# Antibody mutations against a Tenascin-N domain

The target was a fibronectin type-III domain of human Tenascin-N, an extracellular matrix protein. The site combined the domain's N-terminal segment with nearby strands and loops, and the binder was an antibody Fv.

Target sequence: VLGTAWVTDETENSLDVEWENPSTEVDYYKLRYGPMTGQEVAEVTVPKSSDPKSRYDITGLHPGTEYKITVVPMRGELEGKPILLNGRTEID

Starting Fv: VH: EVQLVQSGAEVKKPGSSVKVSCKASGGTLSNYAISWVRQAPGQGLEWMGGIKKLFDVTNYAQKFQGRVTITADESTSTAYMELSSLRSEDTAVYYCARIDTSTQIIDSWGQGTLVTVSS VL: NFMLTQPHSVSESPGKTVTISCTRSSGSFKDNAVYWYQQRPGSAPTTVIYRGDKRPSGVPDRFSGSIDSSSNSASLTISGLKTEDEADYYCQSLEDDDDTWVFGGGTKLTVL

The predicted pose of the binder on its target:
């Protein structure tokens, strides 16, 4: 329930997301997102950082909008336990 | 300013169930997780489980698996924790805590609900 | 599955500094998976440190957190002790599943 991912910066069109790399083996991440009241509308591939944390700056977002964000650890084609959070862009 | 207001104290017999409510006053549950923590008299804090209602995800501590049910009603901004098959060892103050899922901060704790299990 | 061990009690005089330790029994702390709570007598807990070393709004900067990987321990440091700091303090971390909370046993701080 309590996750290890958080929003570190917001603009009117972006959310910068950061998370702890899990102790399990991870090759890369799929990051899925969409407005809180709708379906996930996008998915991106994020390389695992060699640092303890990985991050991604989600751009092209609408201002003043709450987004659901799902970070999926990947090992090959296998999906691990998703990391779930939300964030809100600044208003214009 | 958000306050979590919990239901009142209860006295229960062994073998029965208790359902504690936790209502967000002046706020909402939709962008938050709710966690439940208990504290037996003179003892430390013990995590029971939690819910992220936006994602329909619940998690329970292994110790309570099978006896605890955690739910939430977004329309009333209220979370619930139900503990069944009560035993004297379940006498405790039960707290709810609200977690901002964008920062992972607990931004509010409920006032606590004393549940006393005695014959 | 791990345990968090805290001293049962600590005491110190007003104006001084105290450090409360929290030692993890197995595995290593992730830098951002440590939280500290203050519980005054008769009250609900409140968060004083989150994500290892960060303070929620309204928590004085005399409260600080740190992690020492060499001893596999986290610390809460309270400087400039005040009588209102007398409370129980709990550390908390997460299992490797990132959902399961584990609390330390708690430390009673007495300010004499």
């Amino acid at each position: 329930v309590l996750g290890t991912a958080w929003v570190t910066d917001e603009t009117e069109n972006s959310l910068d997301v950061e998370w702890e790399n899990p102790s399990t083996e991870v090759d890369y991440y799929k990051l899925r997102y969409g407005p809180m009241t709708g379906q996930e509308v996008a998915e991106v591939t994020v390389p695992k950082s060699s640092d303890p944390k990985s991050r991604y700056d989600i751009t092209g977002l609408h201002p003043g909008t709450e987004y659901k964000i799902t970070v999926v650890p990947m090992r090959g084609e296998l999906e691990g336990k998703p990391i779930l959070l939300n964030g809100r862009t600044e208003i214009d | 300013e958000v306050q979590l207001v919990q239901s009142g104290a209860e006295v229960k017999k062994p073998g029965s169930s208790v359902k504690v409510s936790c209502k967000a006053s002046g706020g909402t549950l939709s962008n938050y997780a709710i966690s439940w923590v208990r504290q037996a008299p003179g003892q430390g804090l013990e995590w029971m489980g939690g819910i992220k209602k936006l994602f329909d995800v619940t998690n329970y501590a292994q110790k309570f698996q099978g006896r605890v049910t955690i739910t939430a009603d977004e329309s009333t901004s209220t979370a619930y924790m139900e503990l069944s098959s009560l035993r004297s060892e379940d006498t405790a103050v039960y707290y709810c805590a609200r977690i901002d899922t964008s920062t992972q901060i607990i931004d509010s704790w409920g006032q606590g609900t004393l549940v006393t299990v005695s014959s | 599955n791990f345990m968090l061990t805290q001293p049962h009690s600590v005491s110190e005089s007003p104006g001084k500094t105290v450090t409360i330790s929290c030692t993890r029994s197995s595995g290593s702390f992730k830098d951002n998976a440590v939280y500290w709570y203050q519980q005054r007598p008769g009250s609900a807990p409140t968060t004083v440190i989150y994500r290892g070393d960060k303070r929620p709004s309204g928590v004085p900067d005399r409260f600080s957190g740190s992690i020492d990987s060499s001893s596999n321990s986290a610390s809460l440091t309270i400087s400039g002790l005040k009588t209102e700091d007398e409370a129980d303090y709990y550390c908390q971390s997460l299992e490797d599943d990132d959902d399961t909370w584990v609390f330390g046993g708690g430390t009673k701080l007495t300010v004499l």

All structures and binding outcomes here are predictions, with no affinity measurements behind them. Numbering is sequential along each chain, and each candidate was built on the running best, initially the starting Fv.

## Light-chain D99Y

Next to the running best, the D99Y candidate was predicted to bind worse. In CDR-L3, light-chain D99 had hydrogen-bonded to the target's V1 backbone and formed a salt bridge with its K81. The candidate had no reliable pose, but losing the negative charge was a plausible cause.

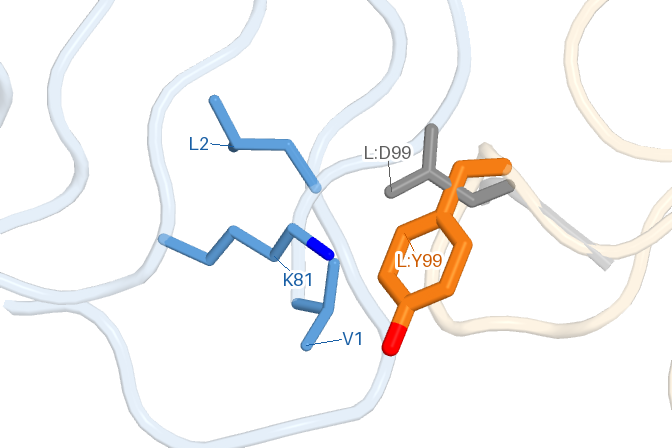
Light-chain D99Y near target V1, L2 and K81, with the old side chain gray, the new one orange and target residues blue. These views use one predicted model apiece and draw its polar contacts as dashes; the discussion ignores those that don't recur across predictions.

## Heavy-chain I106V + light-chain F29I + D96R

Under these mutations, predicted affinity fell. Heavy-chain I106 and light-chain F29 had lacked steady target contacts, while light-chain D96 had only grazed target S23. Those contacts did not explain the loss, and the new complex was uncertain.

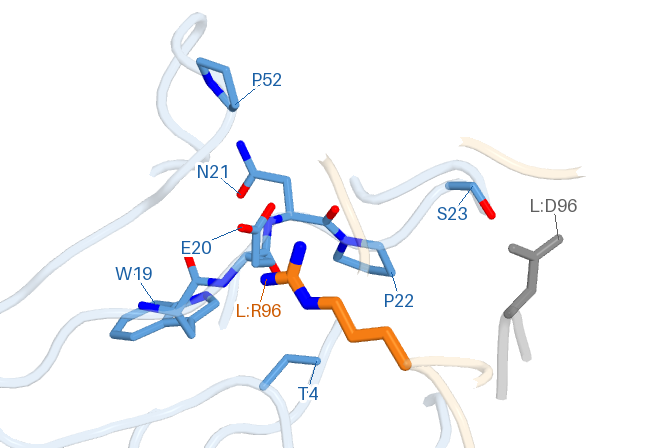
Light-chain D96R, overlaid on the earlier pose near target E20, P22 and S23.

## Light-chain D99E + W101Y

For D99E + W101Y, the prediction was a loss of affinity. Glutamate kept the charge that had paired with target K81 but lengthened the side chain, while tyrosine shrank the ring system that had met target L2. Without a dependable pose, neither could be singled out.

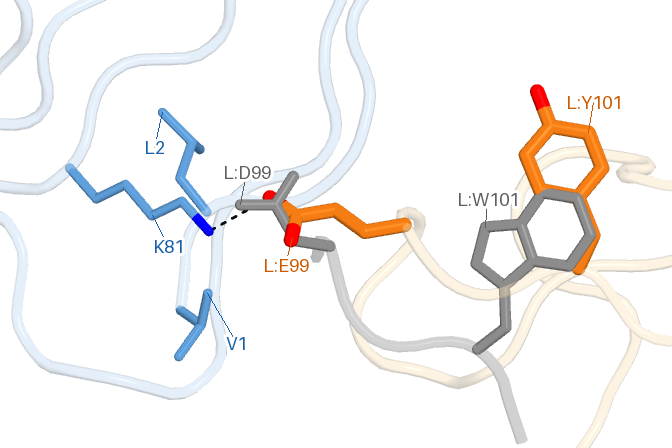
Light-chain D99E + W101Y near target V1, L2 and K81.

## Light-chain N32Q + R51H

This candidate was expected to bind less well than the running best. Both original residues had rested against target W6, and light-chain N32 had hydrogen-bonded to target E20. Altered reach may have spoiled these contacts, although the new arrangement was unresolved.

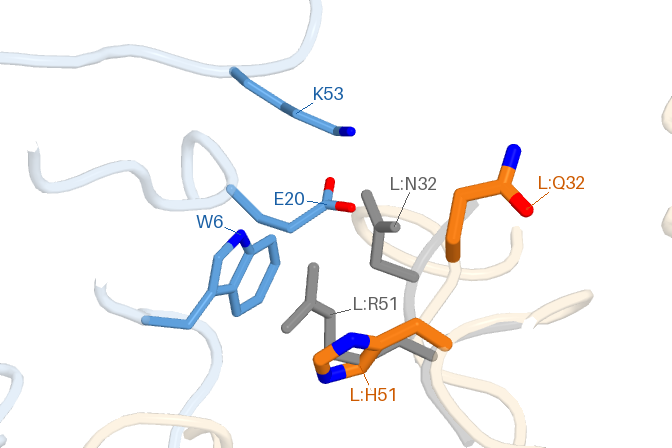
Light-chain N32Q + R51H, overlaid on the earlier pose near target W6, E20 and K53.

## Heavy-chain F55W + I99F + light-chain Y35N

With these mutations, computed affinity moved downward. Heavy-chain F55 had lain against target K68, L84 and L85, while heavy-chain I99 and light-chain Y35 had met target L2. Two packing patches changed at once, and no trustworthy pose showed which suffered.

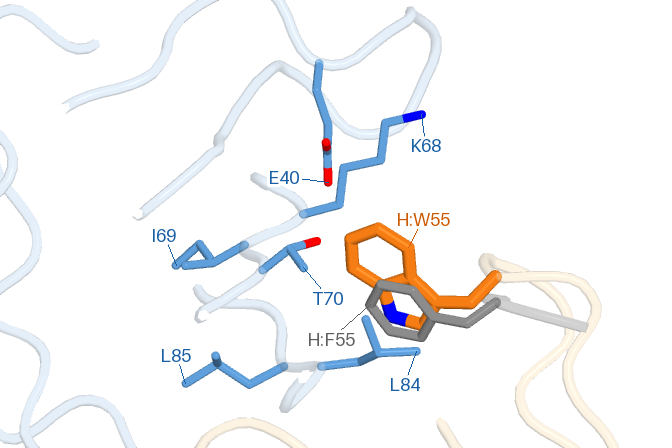
Heavy-chain F55W near target K68, L84 and L85.

## Heavy-chain F55I

The predicted outcome of F55I was weaker binding. Although the candidate could not be placed reliably, this single mutation suggested that target K68, L84 and L85 suited a broad aromatic ring in CDR-H2 better than a smaller, branched side chain.

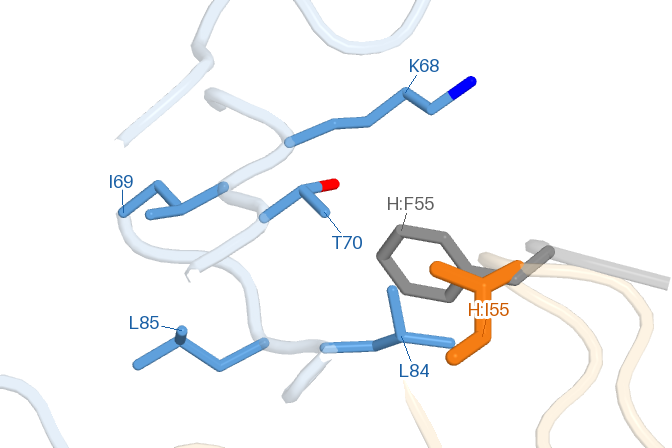
Heavy-chain F55I, overlaid on the earlier pose near target K68, L84 and L85.

## Heavy-chain F55V + light-chain D99F

Compared with the running best, this pair was modelled as binding worse. It removed both the ring beside target L84 and the charge facing target K81. No clear pose emerged, but the result agreed with the single mutations at both positions.

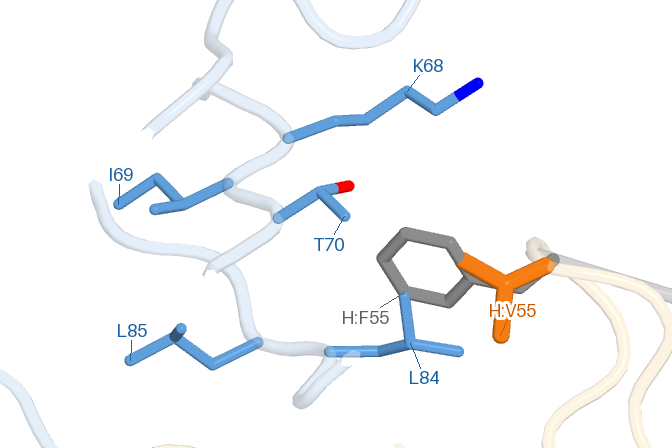
Heavy-chain F55V, overlaid on the earlier pose near target K68, L84 and L85.

## Heavy-chain I106V + light-chain F29I

Under this pair, predicted affinity rose sharply, and the candidate became the running best. Heavy-chain V106 in CDR-H3 only brushed target L2, and light-chain I29 in CDR-L1 made no steady contact, so the gain was largely unexplained.

The same pair had fared worse alongside light-chain D96R, implicating that charge reversal in the earlier loss.

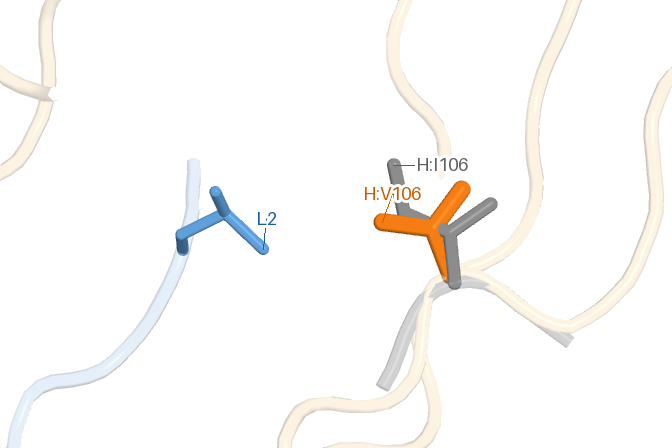
Heavy-chain I106V near target L2.

## Heavy-chain I34V + L54I + T103L

For this trio, the prediction was a large gain of affinity, and all three were carried forward. Heavy-chain I54 kept leucine's contacts with target M36 and N86 but lost the one with K68. Heavy-chain V34 still only skimmed target V1, and heavy-chain L103 lightly touched target W6 and V7.

Elsewhere, the heavy-chain N31 backbone gained a hydrogen bond to target N86, while heavy-chain I99 and Q104 gained packing against target V1 and L2, respectively. The loops may have settled more closely, but no single mutation could be credited.

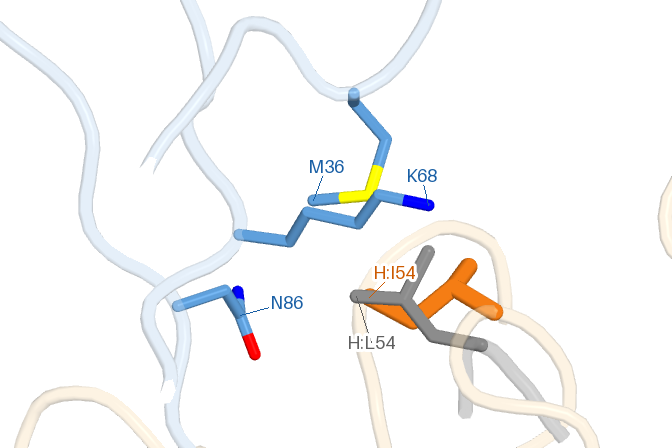
Heavy-chain L54I near target M36, K68 and N86.

## Heavy-chain V57Y

The V57Y candidate was predicted to bind better than the running best and replaced it. In CDR-H2, valine had scarcely reached target L84. Tyrosine packed against target L84 and K81 and hydrogen-bonded to the lysine. A ring with a polar tip probably suited this mixed surface, though contacts elsewhere also changed.

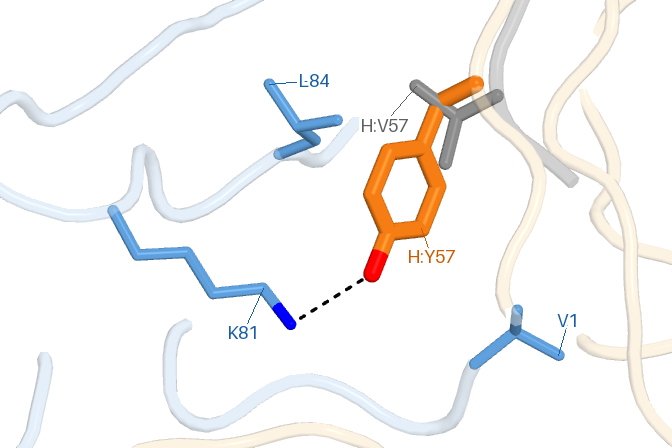
Heavy-chain V57Y near target V1, K81 and L84.

## Heavy-chain I51L + light-chain N32H

With this pair, computed affinity dropped steeply. Heavy-chain position 51 stayed in marginal contact with target V1, whereas light-chain H32 lost asparagine's packing against target W6 and its hydrogen bond to target E20. That made N32H the likelier cause, although it was not tested alone.

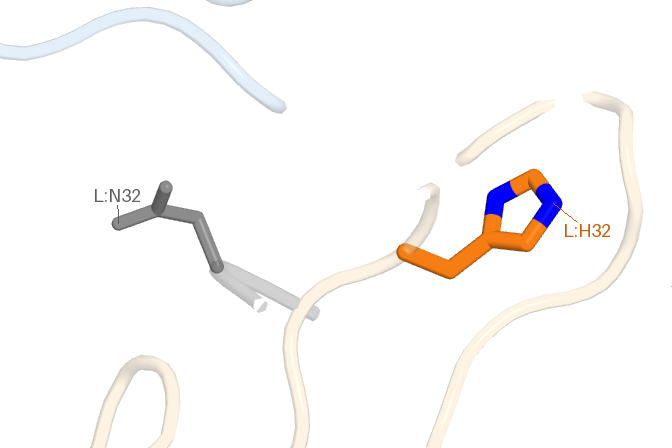
Light-chain N32H, with the old binder overlaid on the new pose and no target residue close enough to draw.

## Heavy-chain S102D

The predicted result of S102D was a large loss of affinity. This CDR-H3 serine had formed a backbone-to-backbone hydrogen bond with target V7. Such close approach may leave little room for a larger, charged side chain, especially near target E10 and E66, but no reliable pose confirmed this.

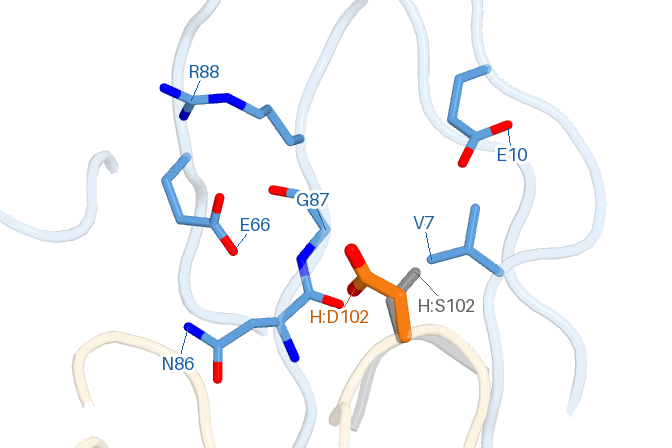
Heavy-chain S102D, overlaid on the earlier pose near target V7, E10 and E66.

## Light-chain Q92Y + D99F

Next to the running best, this candidate was expected to bind far worse. Light-chain Q92 had only grazed target L2, but light-chain D99 had held target V1 and K81. Neither replacement made steady contact, and the pose shifted. A new salt bridge from light-chain D97 to target K81 apparently did not compensate.

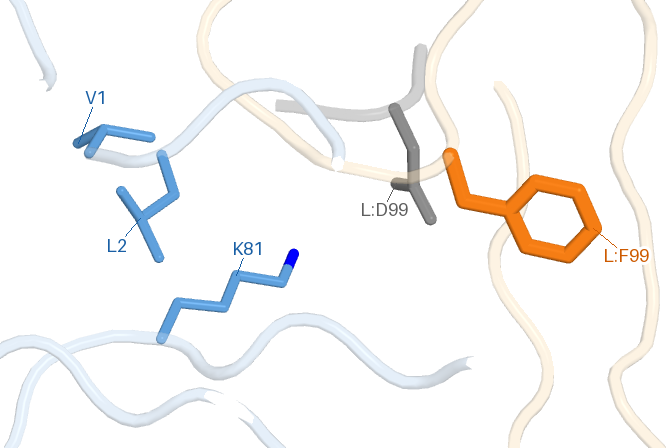
Light-chain D99F near target V1, L2 and K81.

## Heavy-chain K52F

Under K52F, modelled affinity fell sharply. The CDR-H2 lysine had packed against target V1 and L84 and hydrogen-bonded to the latter's backbone. The new pose was uncertain, but phenylalanine could not donate that bond and may have been too wide.

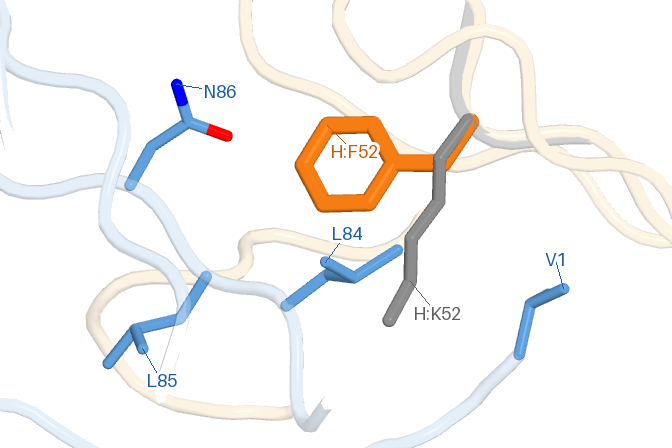
Heavy-chain K52F, overlaid on the earlier pose near target V1 and L84.

## Heavy-chain A33L + S35H

For A33L + S35H, the computed outcome was a large loss of affinity. Heavy-chain A33 had sat against target V1, which heavy-chain S35 only just reached. Both replacements added bulk, so crowding was plausible, though no dependable structure showed it.

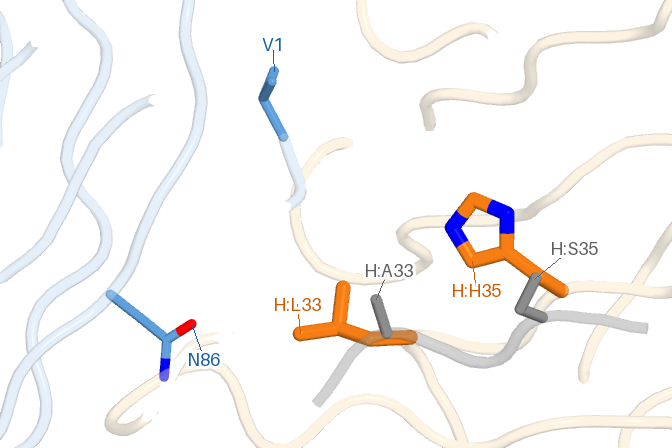
Heavy-chain A33L + S35H near target V1 and N86.

## Light-chain D99L

Against the running best, D99L was predicted to bind worse. Leucine lost the backbone hydrogen bond with target V1 and the salt bridge to target K81. The pose shifted, and heavy-chain A33 and K52 also lost their packing against target V1, suggesting that the aspartate had helped position the whole Fv.

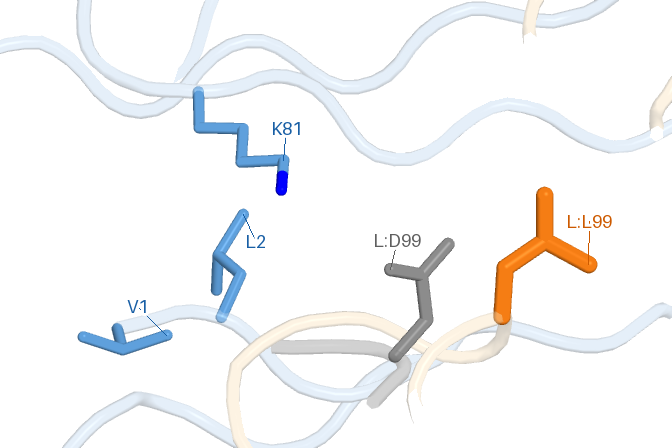
Light-chain D99L near target V1, L2 and K81.

## Light-chain Q92W

With Q92W, predicted affinity declined. Tryptophan packed against target L2, which glutamine had hardly touched, but heavy-chain V106 and A33 lost their packing against target L2 and V1, respectively. The added contact seemingly displaced more useful ones.

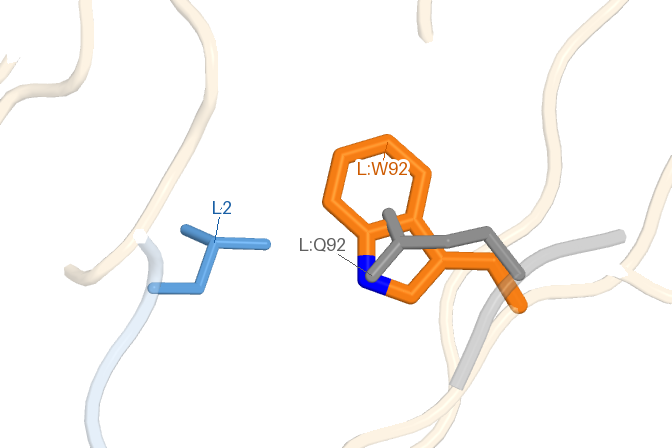
Light-chain Q92W near target L2.

## Heavy-chain I54F + F55K

The prediction for I54F + F55K was much weaker binding. Heavy-chain I54 had met target M36, and heavy-chain F55 had covered target K68, I69, L84 and L85. Extra bulk, loss of the position 55 ring or repulsion from target K68 could each have contributed, and the pose was too uncertain to tell.

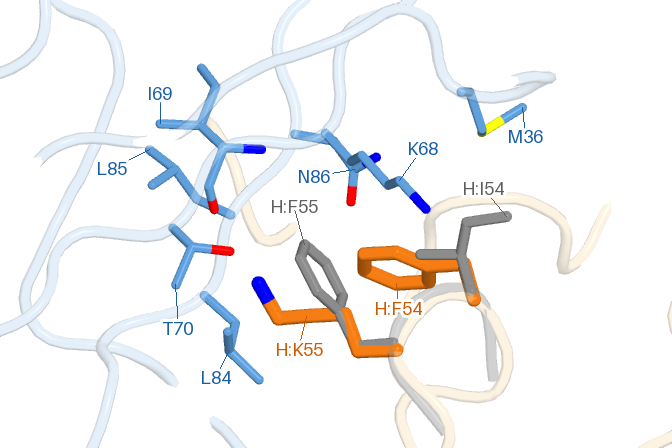
Heavy-chain I54F + F55K, overlaid on the earlier pose near target M36, K68, L84 and L85.

## The final design

The overall best carried heavy-chain I34V + L54I + V57Y + T103L + I106V and light-chain F29I. It was predicted to bind far better than the starting Fv, with a confidently modelled interface.

Final Fv: VH: EVQLVQSGAEVKKPGSSVKVSCKASGGTLSNYAVSWVRQAPGQGLEWMGGIKKIFDYTNYAQKFQGRVTITADESTSTAYMELSSLRSEDTAVYYCARIDTSLQIVDSWGQGTLVTVSS VL: NFMLTQPHSVSESPGKTVTISCTRSSGSIKDNAVYWYQQRPGSAPTTVIYRGDKRPSGVPDRFSGSIDSSSNSASLTISGLKTEDEADYYCQSLEDDDDTWVFGGGTKLTVL

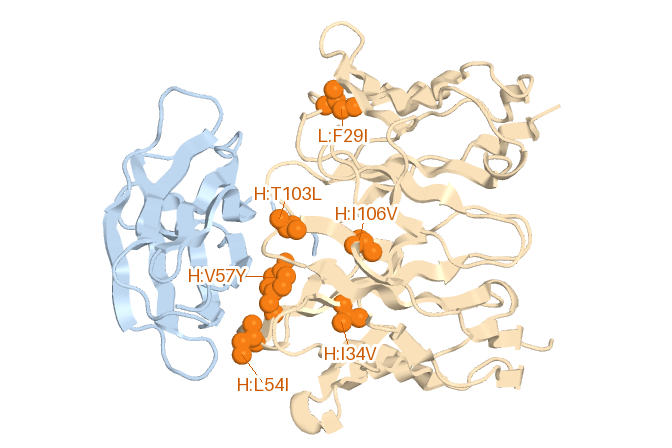
The final complex, with the target pale blue, the binder pale orange and side chains that differ from the start as orange spheres.

## What this target wants from a binder

The predictions favored a snug, largely hydrophobic enclosure for target L2, built from heavy-chain I99, Q104 and V106 and light-chain Y35, L94 and W101. Beside target V1, they favored small heavy-chain A33, hydrogen-bonding heavy-chain K52 and acidic light-chain D99, which also paired with target K81.

Around target L84, aromatic side chains were preferred: phenylalanine at heavy-chain 55 and tyrosine at 57. Compact, neutral polar residues fared best at light-chain N32, facing target W6 and E20, and at heavy-chain S102, against the target V7 backbone. The large predicted gains came from grouped, mostly conservative mutations whose individual contributions remained unknown.

The predictions argued against adding bulk around target V1 and L2, replacing light-chain D99 or heavy-chain F55, and placing aspartate at heavy-chain 102 or arginine at light-chain 96.